The target is axonemal dynein light intermediate polypeptide 1.

Target sequence: PPSRPRTAAAAASAKEPQEILNAILPPRTWEEDNRLWVQEVSSAPSTRLDVVQLQEQLDLKLQQRQARETGICPVRRELYSQCFDELIRETTINCAERGLLLLRVRDEIQMTIAAYQTLYESSIAFGMRKALQAEQGKSDMEKRIEELEEEKRELERLVSEEKAKCEAIEKRESERRQIEEKKHTDEVQFLKRTNQQLKAQLESIIAPNK

Starting binder sequence: MSEDDFEELKELIDAFEEFIKEKLYEIIKIIADFFDPDDPPGADEASSKLISLLKQMLEEAYEFDEEIIDFLESVS

Folding the sequences together gives this model.
């Protein structure tokens, strides 16, 4: 038997996963051997095993590529970024709003570690100039703090909006499920009454003494 | 900037990198529960756990930013 499309409401409830994924995790392009290469993130659904194995894969790759345990390590940063991207991909397929939240956290973490890297690299070369660069670094960090406080307030607003959307979706699904259960219950009650009526009709035929 | 100041900055960096690692593992565990075929959390529970963790991560990242500012003030 052929499957039929869901109602227009069900079909219209989701955007194409690949379009959403490409917006959140843009495709990468490069040229190699006079060819243009494009790498897109996968829209394939994930299983629980895929997610659980991500931790083991991260640990294995950190060991294989000899990432440093301390200090700033480009290999570790690359591997953590890859892990974040995979988590964002998997979360976005499940719920785009949660993927966007995770993306914002990743961006904030990247900005913080870039600030630390700048300070660390500057401190190696900075000894005699530290008053000037420390004053500049402090000014940059104060601006960063103001930006982060503004972004924190905006993210709290966005989280509140997303929570309201999730609650609205949950309420619609709960109402839909309640309607379905009521229809089922009504069908059972209708069948019971019909069965009782047929039994009564049968009994009146079988034993008609009046 | 003294040798002690340099070591303090290195310790802040190491603490932040460990924080990132710990939070990555926590996110993996939460997302794995979303895909549990036998006992998945309800949609409200799953969303609440992830939003709470992400909010905590952002607040802690802001605290690390404050530590950067405190460090700059201490070395000036």
């Amino acid at each position: 038997p052929p499957s039929r499309p869901r109602t227009a409401a069900a079909a219209a409830s989701a955007k194409e996963p690949q379009e959403i994924l490409n917006a959140i995790l843009p495709p990468r392009t490069w040229e190699e051997d006079n060819r243009l290469w494009v790498q897109e993130v996968s829209s394939a659904p994930s299983t629980r095993l895929d997610v659980v194995q991500l931790q083991e894969q991260l640990d294995l790759k950190l060991q294989q590529r000899q990432a440093r345990e301390t200090g700033i390590c480009p290999v570790r940063r690359e591997l953590y970024s890859q892990c974040f991207d995979e988590l964002i991909r998997e979360t976005t397929i499940n719920c785009a709003e949660r993927g966007l939240l995770l993306l914002r956290v990743r961006d904030e973490i990247q900005m913080t570690i870039a600030a630390y890297q700048t300070l660390y690299e500057s401190s190696i070369a900075f000894g005699m100039r530290k008053a000037l660069q420390a004053e500049q670094g402090k000014s940059d960090m104060e601006k960063r703090i103001e930006e982060l406080e503004e972004e924190k307030r905006e993210l709290e607003r966005l989280v509140s909006e997303e929570k309201a959307k999730c609650e609205a979706i949950e309420k619609r699904e709960s109402e839909r499920r309640q309607i379905e259960e009521k229809k089922h219950t009504d069908e059972v009650q209708f069948l019971k009454r019909t069965n009782q009526q047929l039994k009564a009709q049968l009994e009146s035929i079988i034993a008609p003494n009046k | 900037m003294s040798e002690d100041d340099f070591e303090e900055l290195k310790e802040l960096i190491d603490a932040f990198e460990e924080f990132i690692k710990e939070k990555l593992y926590e996110i993996i565990k939460i997302i794995a529960d979303f895909f549990d075929p036998d006992d998945p959390p309800g949609a409200d529970e799953a969303s609440s756990k992830l939003i709470s963790l992400l909010k905590q991560m952002l607040e802690e990242a802001y605290e690390f930013d404050e530590e950067i500012i405190d460090f700059l003030e201490s070395v000036s």

All structures and binding outcomes here are computed predictions, and none has been measured experimentally.

## Round 1: L12Q

The replacement L12Q, in the binder's first helix, is predicted to be helpful. Leucine only packs against the target's Y116, whereas glutamine keeps that contact and adds a hydrogen bond to the same residue. A tyrosine offers both a ring and a hydroxyl group, which may explain why a side chain with a polar tip suits it. The gain comes even though the backbone of binder F64 loses its own hydrogen bond to Y116. The running best now carries Q12.

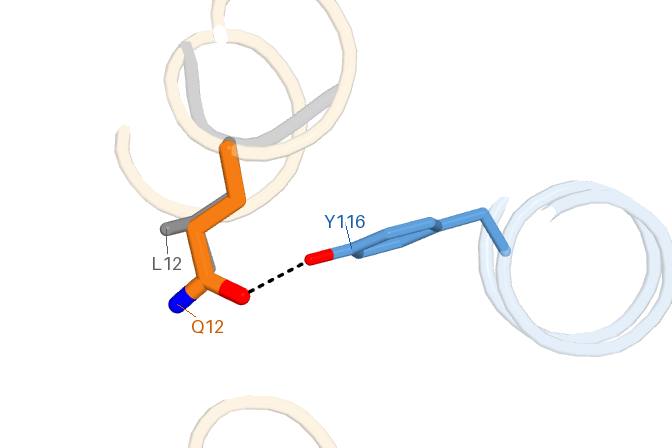
L12Q beside target Y116, with the old side chain in gray, the new one in orange and target residues in blue. Throughout, dashed lines are the polar contacts of just the one model drawn; the description keeps to bonds found in a majority of the models.

## Round 2: I28L

Further along the first helix, I28L comes out ahead in the prediction. Both side chains touch target Q55 and L87, but leucine trades the contact with V51 for the target's L54 and C83. Leucine has the same composition as isoleucine and branches one carbon further from the backbone, so the benefit probably comes from shape, in a largely nonpolar patch. Several contacts shift elsewhere too, with binder Y25 now packing against target D59 and binder I27 leaving target L87. L28 is carried forward.

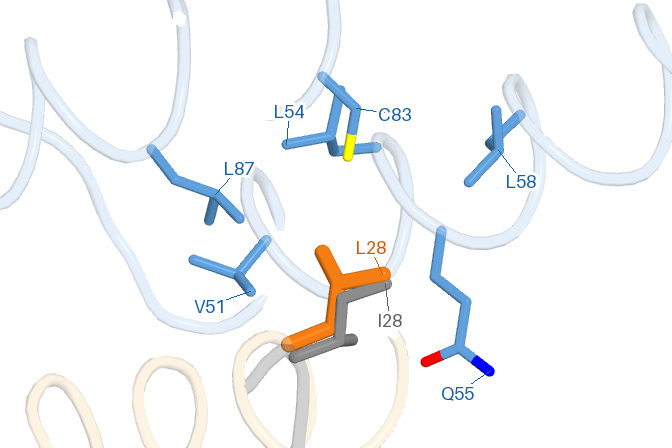
I28L among target V51, L54, Q55, L58, C83 and L87, with the old binder laid onto the new pose.

## Round 3: K55R and F64L

Together, K55R and F64L in the second helix are predicted to be harmful. Binder K55 forms a salt bridge with target E156, while arginine finds no lasting partner. Leucine at 64 still meets target Y116, but without an aromatic ring, and the hydrogen bond from binder Q12 to that tyrosine disappears. Either replacement could be responsible, and this round cannot separate them. Neither is kept.

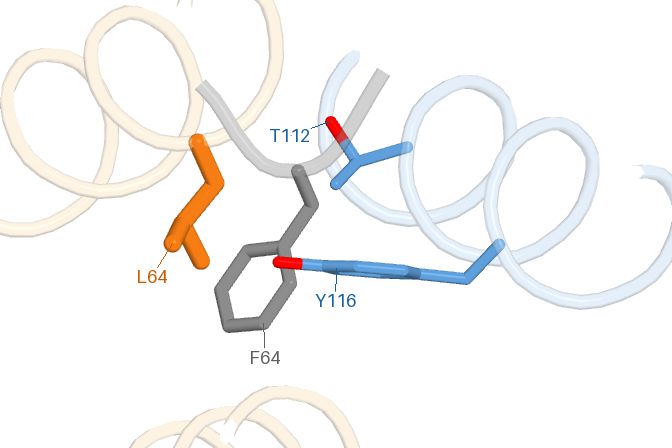
F64L with target T112 and Y116.

## Round 4: F6G

Near the start of the first helix, F6G is predicted to be harmless, leaving the design about level with the running best. Phenylalanine rests against target Y120, S123 and I124, and glycine, with no side chain, gives up all of this. The contacts do not explain the tolerance, though they show that a residue can touch the target without being needed for predicted binding. With nothing gained, F6 stays.

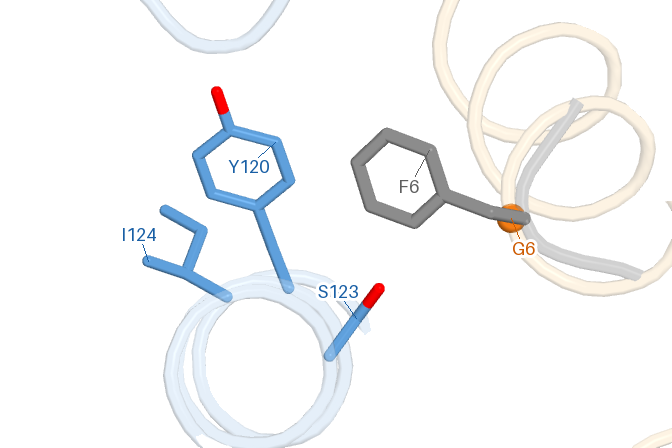
F6G with target Y120, S123 and I124.

## Round 5: L58F

The second-helix replacement L58F comes out behind in the prediction. The binder's leucine lies against target R104, V105 and E108, while phenylalanine keeps R104 and V105 but loses E108. Long charged side chains have nonpolar stems that a leucine can nestle against, and a broad, rigid ring may fit them less well. The running best retains leucine.

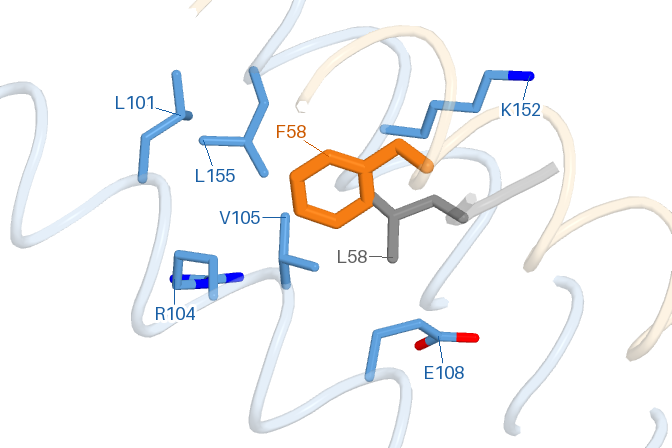
L58F among target L101, R104, V105, E108, K152 and L155.

## Round 6: E73V

Near the end of the second helix, E73V makes little difference to the prediction. Glutamate forms a salt bridge with target K138, and the short, uncharged valine makes no stable contact. Binder F35 also loses touch with target E90. Salt bridges exposed to water often contribute little, which could be the case here. E73 remains.

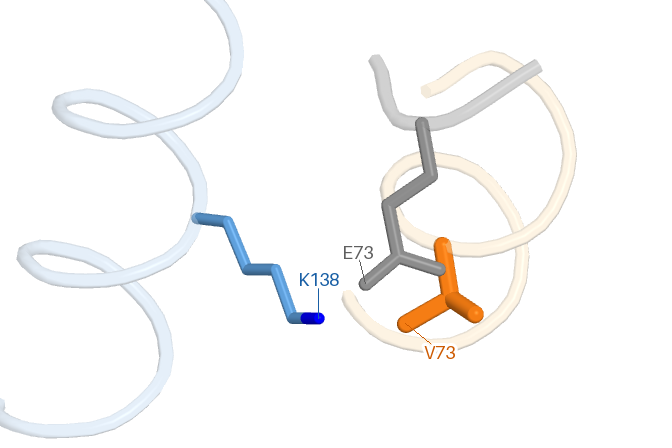
E73V beside target K138.

## Round 7: D14S and Y62W

Pairing D14S in the first helix with Y62W in the second is predicted to be harmful. Aspartate hydrogen-bonds to the backbone of G71 in a target loop. Serine only grazes that residue, and the neighbouring binder I13 loses contact with it as well. Meanwhile, binder Y62 packs against target E108, L148 and E149, whereas the larger tryptophan does not settle against the target. Both sites lose interactions, so the cost cannot be assigned to one. The pair is discarded.

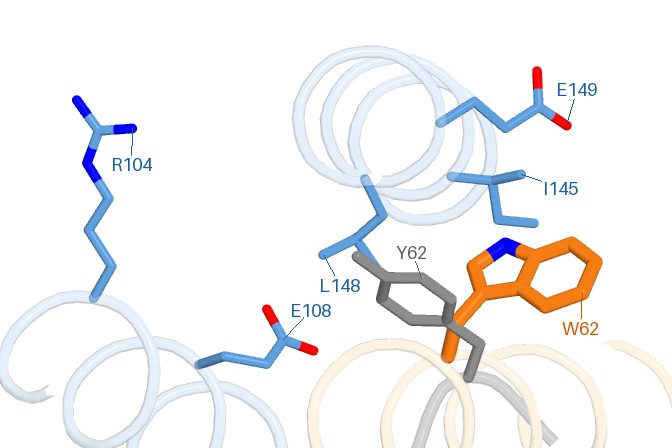
Y62W with target R104, E108, I145, L148 and E149.

## Round 8: K55R

On its own, K55R is predicted to be harmless, with no clear gain. As before, the binder's lysine pairs with target E156 and the arginine does not, despite having the same charge. This salt bridge therefore looks dispensable. The setback in round 3 more likely comes from F64L, alone or in combination, which suggests that the aromatic ring beside target Y116 is useful. The running best keeps K55.

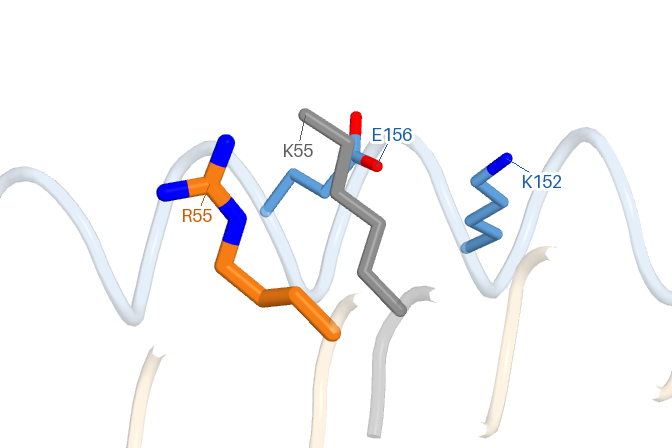
K55R near target K152 and E156.

## Round 9: L28I and D33N

With L28I and D33N, both in the first helix, the design comes out behind in the prediction. Isoleucine retains target Q55 and L87 but loses the target's L54 and C83. Asparagine removes the negative charge at 33, reducing a salt bridge with target R48 to a marginal contact. Round 2 already favors leucine at 28, so reversing that choice plausibly explains at least part of the loss, while the share of D33N is unknown. Neither is adopted.

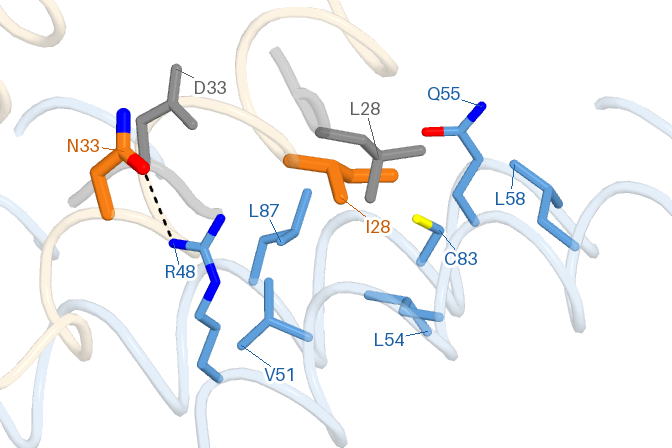
L28I and D33N with target R48, V51, L54, Q55, L58, C83 and L87.

## Round 10: L28K and I31Y

The first-helix replacements L28K and I31Y are predicted to be severely harmful. In the running best, these positions lie about a helical turn apart and share target L87, with binder I31 also touching target V51. The variant cannot be placed reliably on the target, so its contacts are unknown. Lysine would bring a charge into a mostly nonpolar patch and tyrosine could crowd it, either of which might disrupt the fit. L28 and I31 stay.

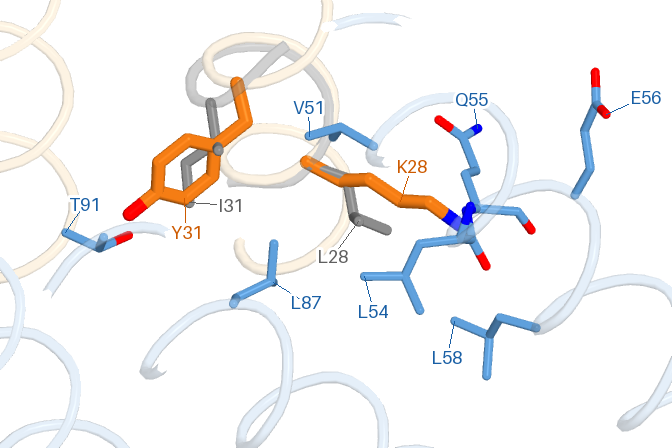
L28K and I31Y near target V51, L54, Q55, E56, L58, L87 and T91, with the variant laid onto the earlier design's pose.

## Round 11: M1R and F6T

Combining M1R, in the binder's opening loop, with F6T in the first helix puts the design behind in the prediction. Methionine touches target S123, while arginine has no persistent contact. Threonine keeps target Y120, loses I124 and hydrogen-bonds to S123. Since even glycine is tolerated at 6, losing the ring is an unlikely explanation by itself. The cause could be the arginine, something particular to threonine, or both. The running best is unchanged.

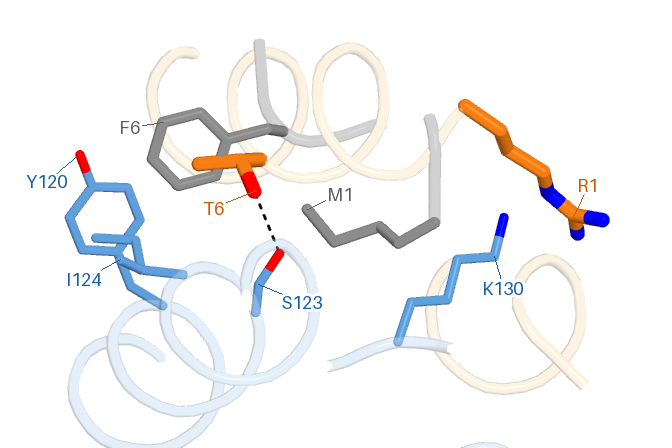
F6T and M1R near target Y120, S123, I124 and K130, with the old binder laid onto the new pose.

## Round 12: I68L

In the second helix, I68L is predicted to be harmless but no better. Leucine preserves the contact with target Y116 and also reaches L119, while binder F64 slips away from Y116. These changes may offset each other. The same exchange that helps at 28 does little here, so its value depends on the surroundings. I68 is retained.

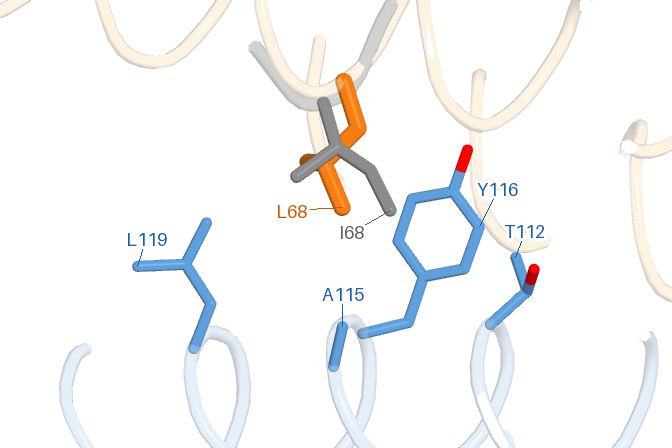
I68L among target T112, A115, Y116 and L119.

## Round 13: F35W

At the end of the first helix, F35W is predicted to be harmful. Phenylalanine touches target S46, T47, R48, V51, E90 and N94, and tryptophan keeps all but E90. Nearby, binder I31 loses target L87, binder A32 loses target V51, and the salt bridge from binder D33 to target R48 breaks. The bulkier ring may be pushing its neighbours out of place. The replacement is dropped.

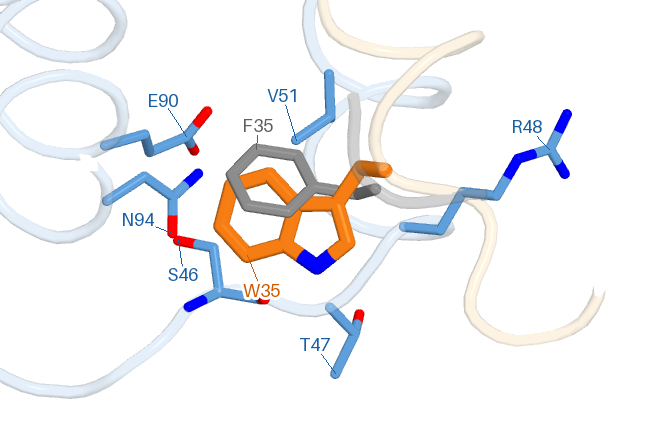
F35W among target S46, T47, R48, V51, E90 and N94.

## Round 14: A32Q and F35L

A32Q and F35L, both late in the first helix, come out ahead in the prediction. Glutamine keeps alanine's backbone hydrogen bond to target R48 and its contact with V51. It no longer packs against R48, but reaches target V52 and hydrogen-bonds to Q55. The smaller leucine at 35 touches only target T47 and R48.

The new polar contact, reduced bulk at 35, or both could account for the gain. Binder D33 loses its salt bridge and binder L28 leaves target L54, so neither contact seems essential. Both replacements join the running best.

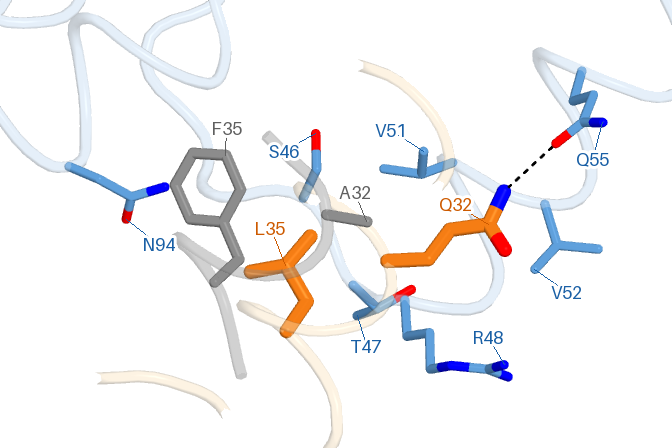
F35L and A32Q with target S46, T47, R48, V51, V52, Q55 and N94.

## Round 15: F34Y

The first-helix replacement F34Y leaves the prediction essentially unchanged. Either ring packs against target N94, and tyrosine's added hydroxyl forms no hydrogen bond with the target, which probably explains the lack of benefit. F34 stays.

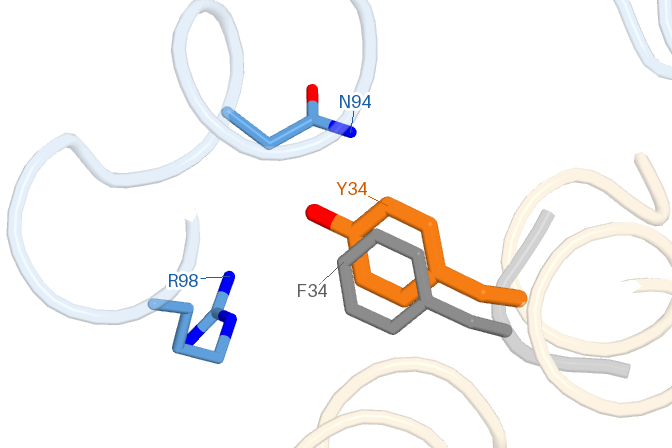
F34Y beside target N94 and R98.

## The resulting design

The best design overall is that of round 14, carrying L12Q, I28L, A32Q and F35L. It comes out far ahead of the start in the prediction, and its interface is modelled with confidence.

Final binder sequence: MSEDDFEELKEQIDAFEEFIKEKLYEILKIIQDFLDPDDPPGADEASSKLISLLKQMLEEAYEFDEEIIDFLESVS

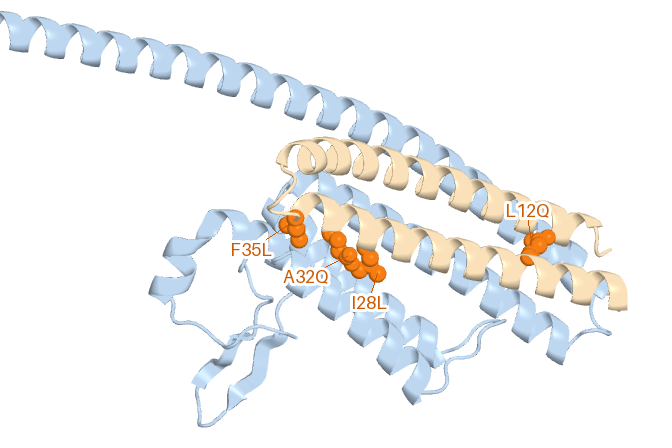
The whole final complex, with the target in pale blue, the binder in pale orange and side chains that differ from the start as orange spheres.

## What this target wants

The predictions favor a largely nonpolar binding face with well-placed polar partners. On the binder's first helix, L9, I13, F16, I20 and L24 cover a target surface that includes Y80, F84, I109, Y116 and Y120, although these binder positions are never varied here. Leucine is preferred to isoleucine at 28, beside target C83 and L87, with I31 alongside. On the second helix, leucine at 58 suits target R104, V105 and E108, and an aromatic ring at 64 appears to suit Y116.

Glutamine is favored at binder position 12, where it hydrogen-bonds to target Y116, and at 32, where it hydrogen-bonds to target Q55 in a design that also has leucine at 35. By contrast, the binder's F6 side chain and the salt bridges from K55 and E73 each appear dispensable.

The predictions disfavor the bulkier replacements F35W and L58F, as well as the pairs D14S with Y62W and M1R with F6T. Most strongly, they argue against placing lysine at 28 together with tyrosine at 31, over the nonpolar patch around target L87.